Student: The target is a bacterial ChrR-like cupin domain-containing protein: MAKNAIFIRTPEISWTPASSIYGESVLYNGKEIVFVKQLTNRLEQGKGVAYLIKLIPPESKIIRTVAVASSDEHVYILEGGYCYRNGEQRLFPGDYVLNPEGHPHAALVNIETVALVVCTGATDEVKEITVIEPKL

The starting minibinder is: MSDAERDAKVAREAAEMLEVIKAIIKEENLDLEDYADLGGGEEAENLMLKIMKRRGFSEEELEAFEKHYNKVFLGLLLESR

The two are predicted to dock like this:
Amino acid sequence: MAKNAIFIRTPEISWTPASSIYGESVLYNGKEIVFVKQLTNRLEQGKGVAYLIKLIPPESKIIRTVAVASSDEHVYILEGGYCYRNGEQRLFPGDYVLNPEGHPHAALVNIETVALVVCTGATDEVKEITVIEPKL
Amino acid sequence: MSDAERDAKVAREAAEMLEVIKAIIKEENLDLEDYADLGGGEEAENLMLKIMKRRGFSEEELEAFEKHYNKVFLGLLLESR
């Protein structure tokens, strides 16, 4: 049981490829395109989970993630950002998203993106991670 | 009514509503992918409610849409690849 503050230097944590969590369905042409860094996991204490996510879209393509929030999900964009289907940037570093529990959502990225994700409970039910072409 | 029967009824109602909403999107000449990319929040729900009101949907039909909104929007997201 943690009794003290938890200090984490995130550059010292390795990125975990999403395929180790979700299997080969999240690969693109055999390549890893989604990675996570676990920061804290306090689910057993009813305090939720915090992690970093990195998405590395293939050149000129969009990673599209469809999920349903299992708890209130707070997202803070550190690098890159979300795009519209046509490739225009929609959200930028410093921007914030709240996905309330039960809320279905999609995130589209066409540039390398890093975000902090904090869930007040369980993490998203990921429905689909796909690579798509921009719609012009 | 058993829990299984209730769940089946809710699923059927949501599936029927999804087909209604898809037809509206087509008839309004909206782009399904652009609508889905509004993010599923209050903006997307309110836009559809406004369209449904304009098209003469009953209050009961509007309430059914609101009741099933999350399932309907998930369906739109999964169909809009």

Tutor: Every structure and outcome here is a computational prediction, not a laboratory measurement.

Student: What is the verdict on Ser80→Tyr in the binder?

Tutor: Neutral, by prediction, so the parent stays. Serine hydrogen-bonds to the target's Arg64 and makes a backbone hydrogen bond with its Arg85. Tyrosine instead rests against Arg64 and makes a backbone bond there, while binder Glu33 stops leaning on Arg85. The exchange seems roughly even.

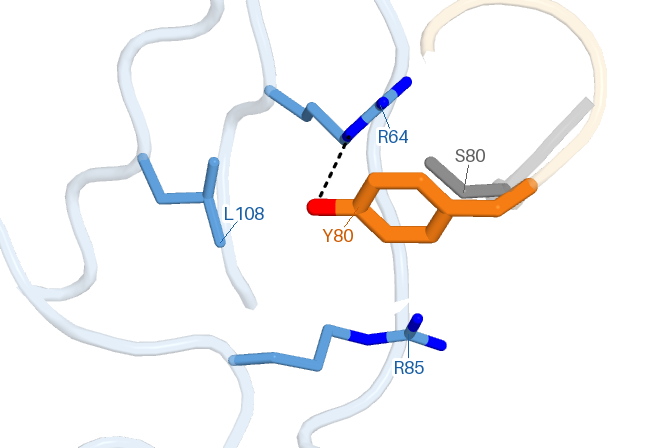
Ser80→Tyr beside Arg64, Arg85 and Leu108, with the old side chain gray, the new one orange and these target residues blue. Throughout, dashed lines are the polar contacts of just the one model drawn; the text counts only contacts that most of the models share.

Student: Which way does Asp37→Ala/Leu77→Asn/Arg81→His shift affinity?

Tutor: Sharply downward, in the prediction. In the parent, Leu77 lies against the target's Val66, Pro104 and His105, Arg81 pairs with its Glu128, and Asp37 makes a backbone bond with its Arg90. Losing a nonpolar side chain and two charges could all matter, but this design cannot be placed reliably.

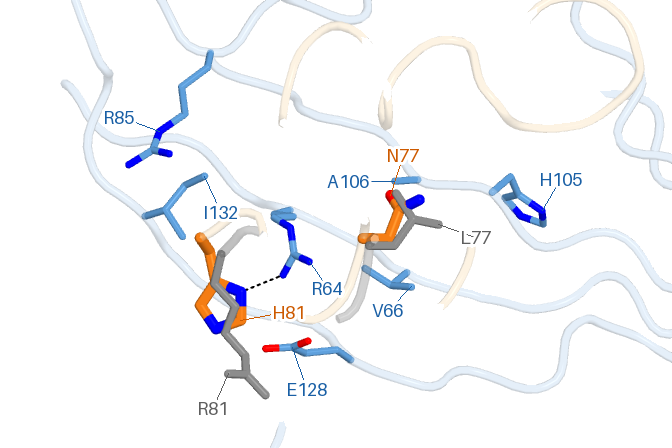
Leu77→Asn/Arg81→His near target Val66, His105 and Glu128.

Student: Is Asp37→Glu/Gly41→Ser/Leu74→Gly a better binder than the parent?

Tutor: No, it is predicted to be poorer, and its placement is uncertain. Glycine removes the side chain that covers the target's Val68, Pro104 and Lys127, and may loosen the binder's fourth helix. Lengthening Asp37, or replacing the loop glycine that grazes target His103, may also contribute.

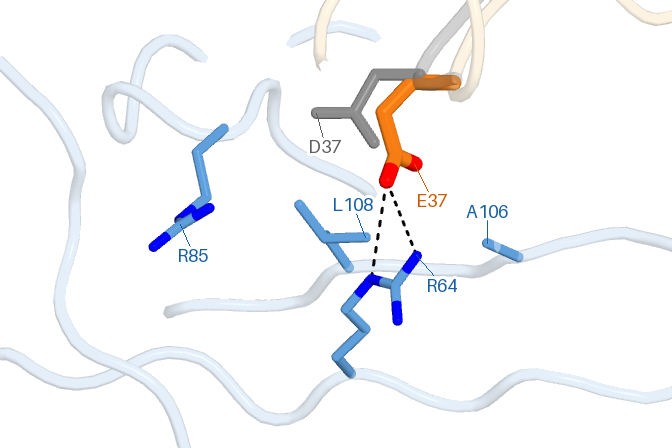
Asp37→Glu among target Arg64, Arg85, Ala106 and Leu108.

Student: What does Tyr69→Lys do to the strength of the complex?

Tutor: It is expected to strengthen it, and this design becomes the parent. Neither side chain, on the fourth helix, touches the target steadily. Binder Asp37, Phe73 and Leu78 even lose contacts with target Arg90, Pro104 and Val66, respectively, so the contacts leave the gain unexplained.

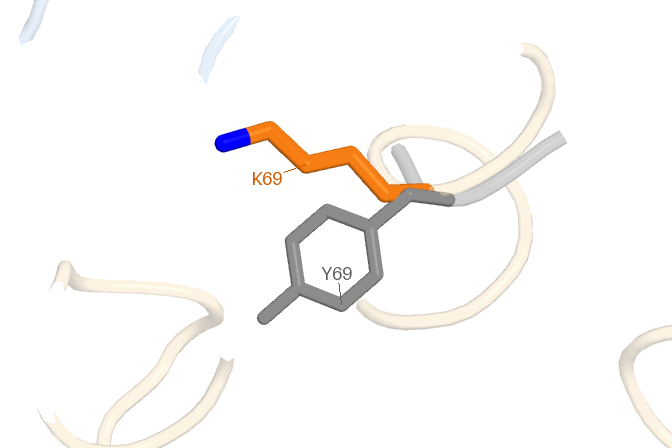
Tyr69→Lys, with no target residue close enough to draw.

Student: What happens to binding with Ile51→Leu?

Tutor: Predicted binding stays put, and so does the parent. These similar nonpolar residues on the third helix both lack a lasting target contact.

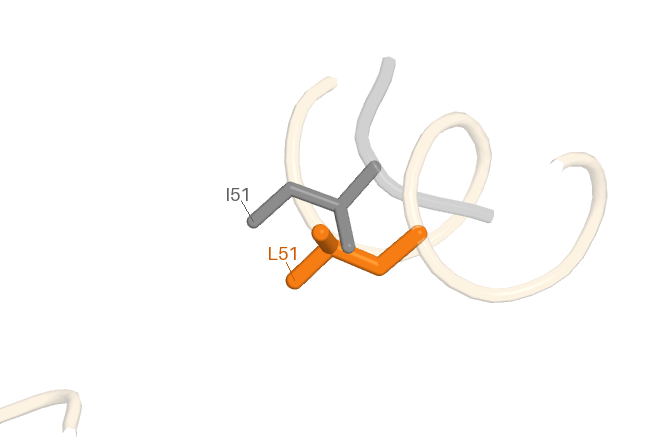
Ile51→Leu, with no target residue nearby.

Student: Your verdict on Glu33→Asp/Leu74→Ile?

Tutor: Detrimental, as modelled. The shorter acid on the second helix still pairs with target Lys135, but binder Asp34 loses its own bridge to that lysine, and Asp37 leaves target Leu108. Isoleucine keeps the target's Val68 and Pro104 but misses Lys127. Either substitution could be responsible.

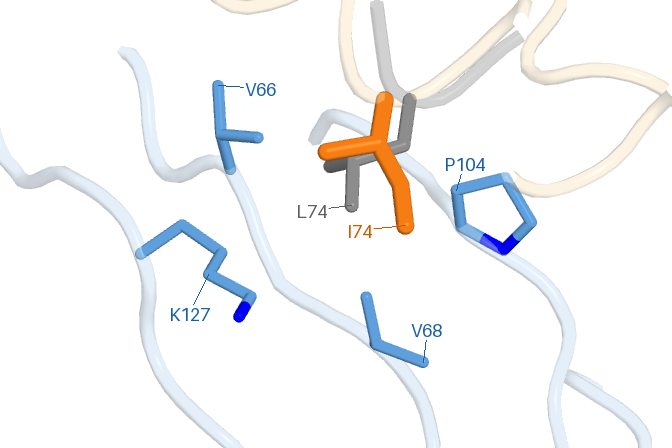
Leu74→Ile near target Val68, Pro104 and Lys127.

Student: In which direction does Leu38→Asp move affinity?

Tutor: Neither; computed affinity is about unchanged, and the parent stays. Leucine only brushes target Arg90, whereas aspartate forms a salt bridge with it. Binder Leu78 also regains target Val66, but Asp34 loses target Lys135, perhaps offsetting those gains.

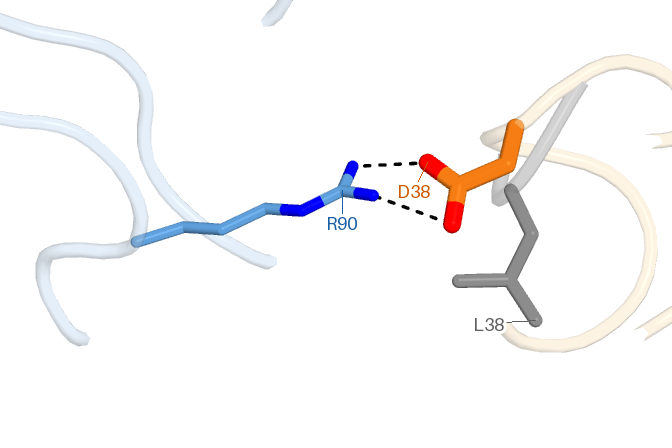
Leu38→Asp beside target Arg90.

Student: Does the Ser80→Ala design bind better than the parent?

Tutor: No, they are predicted to be on par, so serine stays. Alanine lacks the hydroxyl and only skims the target's Arg64 and Arg85, suggesting that serine's hydrogen bond to Arg64 is dispensable.

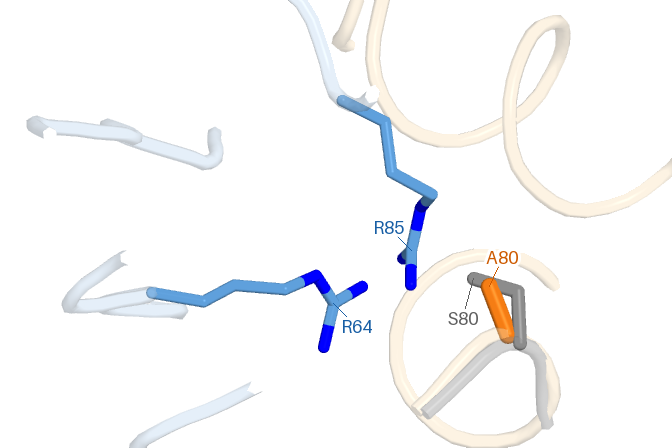
Ser80→Ala beside target Arg64 and Arg85.

Student: How does Asp37→Trp/Gly39→Ser/Leu77→Trp affect the strength of the complex?

Tutor: It weakens it greatly in the prediction, leaving no trustworthy arrangement. In this parent, Asp37 bridges the target's Arg64 and Arg85, Gly39 makes a backbone bond with its His103, and Leu77 fits against its Val66, Pro104 and His105. Two bulky rings may crowd these sites, though the lost charge or glycine could also matter.

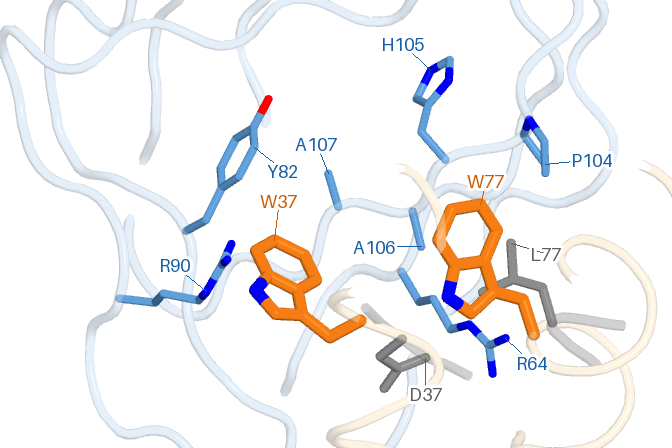
Asp37→Trp/Leu77→Trp near target Arg64, Arg90, Pro104 and His105.

Student: What becomes of binding with Asp34→Glu?

Tutor: It is expected to hold level, and the parent is kept. The longer acid gives up the salt bridge to target Lys135 and finds no steady partner, so that particular bridge seems to add little.

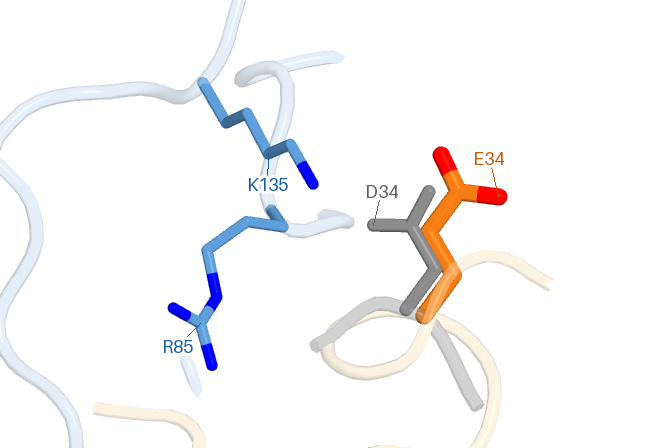
Asp34→Glu near target Arg85 and Lys135.

Student: What is the verdict on Leu32→Phe/Asp34→Gln/Leu38→Asp?

Tutor: Beneficial, by prediction, and all three carry forward. Asp38 pairs with target Arg90, Gln34 drops the bridge to target Lys135, and position 32 has no steady contact before or after. The backbone bond to target His103 passes from binder Gly39 to Gly40. Leu38→Asp alone is neutral, so the gain appears to need at least one of its companions.

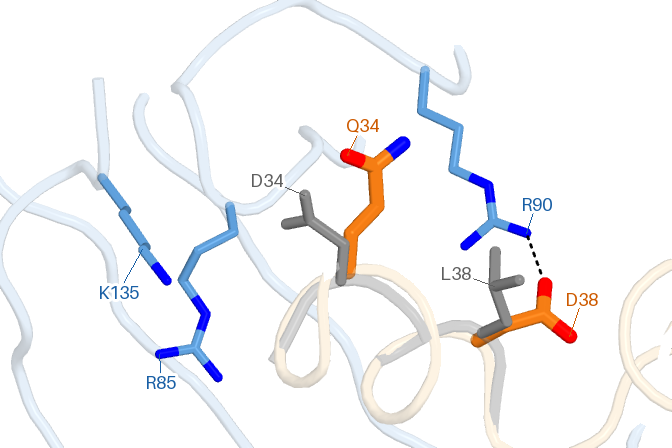
Asp34→Gln/Leu38→Asp near target Arg85, Arg90 and Lys135.

Student: Where does Asp38→Thr/Asn70→Asp/Leu74→Ile send affinity?

Tutor: Far downward, as computed. Threonine loses the bridge to target Arg90, and isoleucine again misses target Lys127. Asp70 still touches the target's Pro104 but loses asparagine's hydrogen bond to its Gly102 backbone. Binder Gly40 also releases target His103, so no single loss can take the blame.

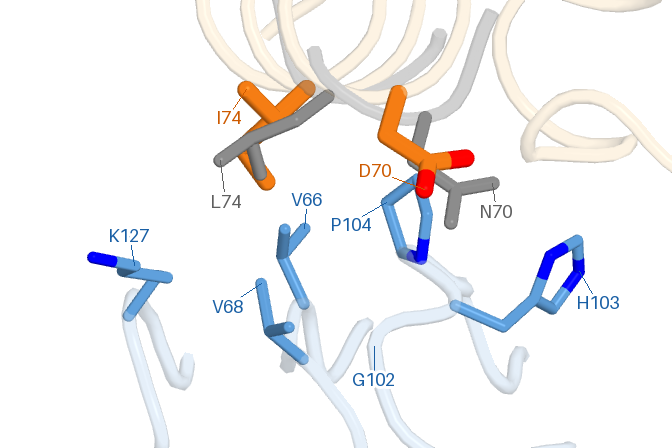
Asn70→Asp/Leu74→Ile near target Val68, Gly102, Pro104 and Lys127.

Student: Is Asn70→Asp/Arg81→Leu a better binder than the parent?

Tutor: No, it is predicted to be much poorer. The bond to target Gly102 disappears again, plausibly because an amide can donate a hydrogen to a backbone carbonyl and a carboxylate cannot. Leu81 also makes only glancing contacts where arginine rests on target Glu128, so both substitutions are suspect.

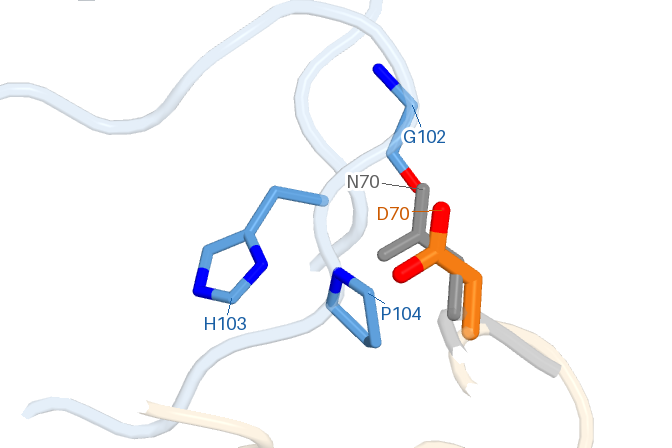
Asn70→Asp beside target Gly102, His103 and Pro104.

Student: What does Leu77→Met/Ser80→Ala do to the complex?

Tutor: It strengthens the modelled complex, making this the new parent. Methionine keeps leucine's contacts with the target's Arg64, Val66, Pro104 and His105. Alanine trades the Arg64 hydrogen bond for a backbone bond with target Arg85. Binder Gln34 now touches Arg85 and bonds to its backbone, and Asp37 reaches target Ala106. Ser80→Ala is neutral in an earlier parent, so flexible methionine may help the surfaces settle, but it is not tested alone.

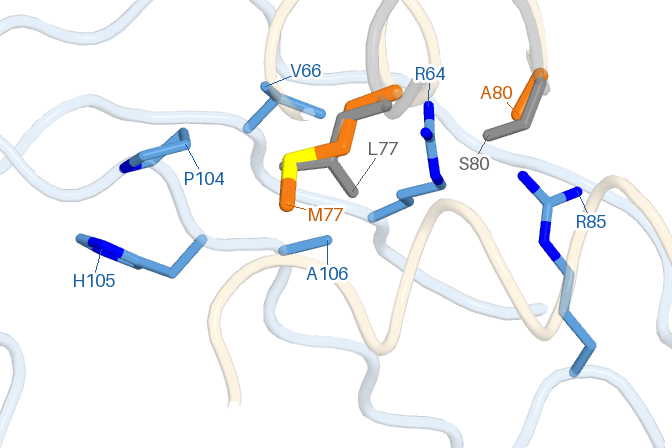
Leu77→Met/Ser80→Ala near target Arg64, Val66, Arg85 and Pro104.

Student: What happens to binding with Phe32→Lys/Asp38→Arg/Ile51→Leu?

Tutor: It is expected to fall. Arg38 lies against the target's Tyr84 but puts a positive charge beside its Arg90, probably turning attraction into repulsion. The new contacts of binder Gln34 and Asp37 vanish, although Arg81 settles onto target Glu128. Positions 32 and 51 make no steady contact but could act indirectly.

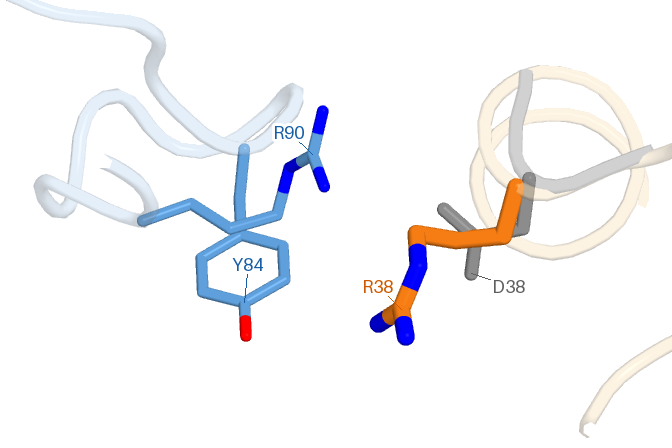
Asp38→Arg beside target Tyr84 and Arg90.

Student: Your verdict on Glu33→Trp?

Tutor: Detrimental, in the prediction. Tryptophan lies against the target's Arg85 and Lys135 but cannot replace glutamate's salt bridge to the lysine. Binder Asp31 loses its bridge there too, and Gln34 no longer rests on Arg85.

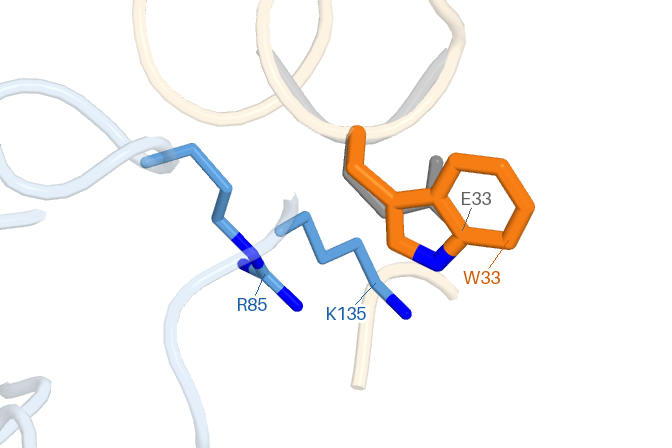
Glu33→Trp beside target Arg85 and Lys135.

Student: Which way does Glu33→Ile shift affinity?

Tutor: Downward, as modelled. Isoleucine touches the same two target residues, yet both Lys135 bridges go, along with binder Gln34's hold on Arg85. Binder Leu78 gains target Val66 and Glu128 without making up the difference. Two differently sized uncharged replacements both fall short, suggesting that charge matters here.

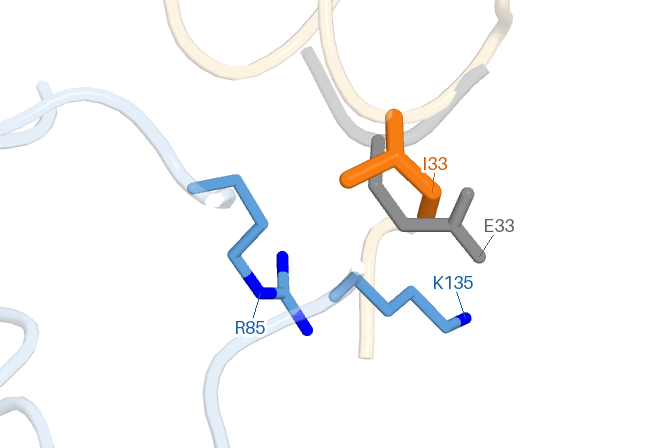
Glu33→Ile beside target Arg85 and Lys135.

Student: Does Glu33→Gln/Gln34→Met/Asp37→Glu bind better than the parent?

Tutor: No, predicted binding is far poorer. Uncharged Gln33 loses the bridge to target Lys135, and Met34 leaves the target's Tyr84 and Arg85. Glu37 keeps target Arg64 and Ala106 but loses Arg85 and Leu108, while binder Gly40 releases target His103. Together, the substitutions seem to unravel the polar network around Arg85.

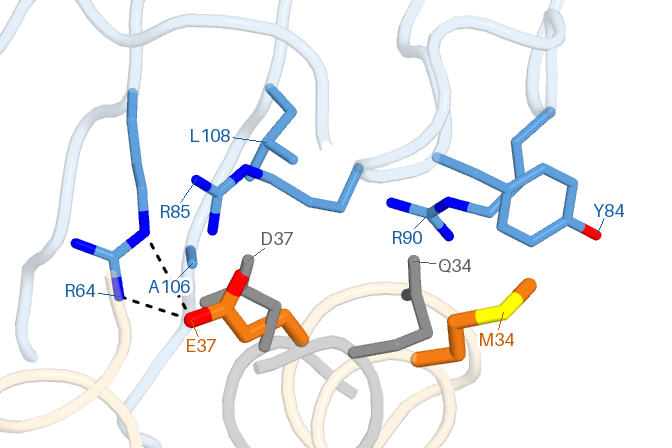
Gln34→Met/Asp37→Glu near target Arg64, Tyr84, Arg85 and Leu108.

Student: Which design is best overall?

Tutor: The one carrying Leu32→Phe/Asp34→Gln/Leu38→Asp/Tyr69→Lys/Leu77→Met/Ser80→Ala. It is predicted to bind far better than the start, with a confidently modelled interface: MSDAERDAKVAREAAEMLEVIKAIIKEENLDFEQYADDGGGEEAENLMLKIMKRRGFSEEELEAFEKHKNKVFLGLMLEAR

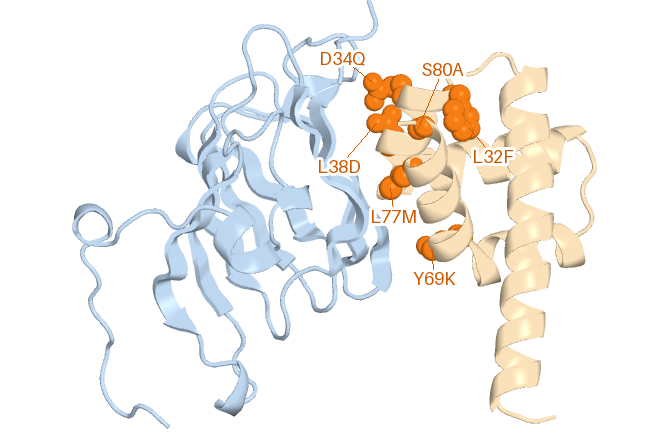
The final complex, with the target pale blue, the binder pale orange and side chains that differ from the start as orange spheres.

Student: What does this target want from a binder?

Tutor: The predictions favor acids on the second helix facing the target's positive charges: Glu33 for Lys135, Asp37 for Arg64 and Arg85, and Asp38 for Arg90. Binder Gln34 adds an amide bonded to the Arg85 backbone. In the loops, Asp31, Gly40 and Arg81 meet target Lys135, His103 and Glu128, respectively.

On the fourth helix, they favor a hydrogen-bond donor, Asn70, for target Gly102, and nonpolar Leu74 and Met77 over the target's Val66, Val68 and Pro104. Position 80 is tolerant, and Lys69 helps without any steady contact.

They argue against nonpolar replacements for Glu33. Judging only from combined substitutions, they also disfavor replacing Asp37 or Leu74, a positive charge at 38, an acid at 70, and asparagine or tryptophan at 77.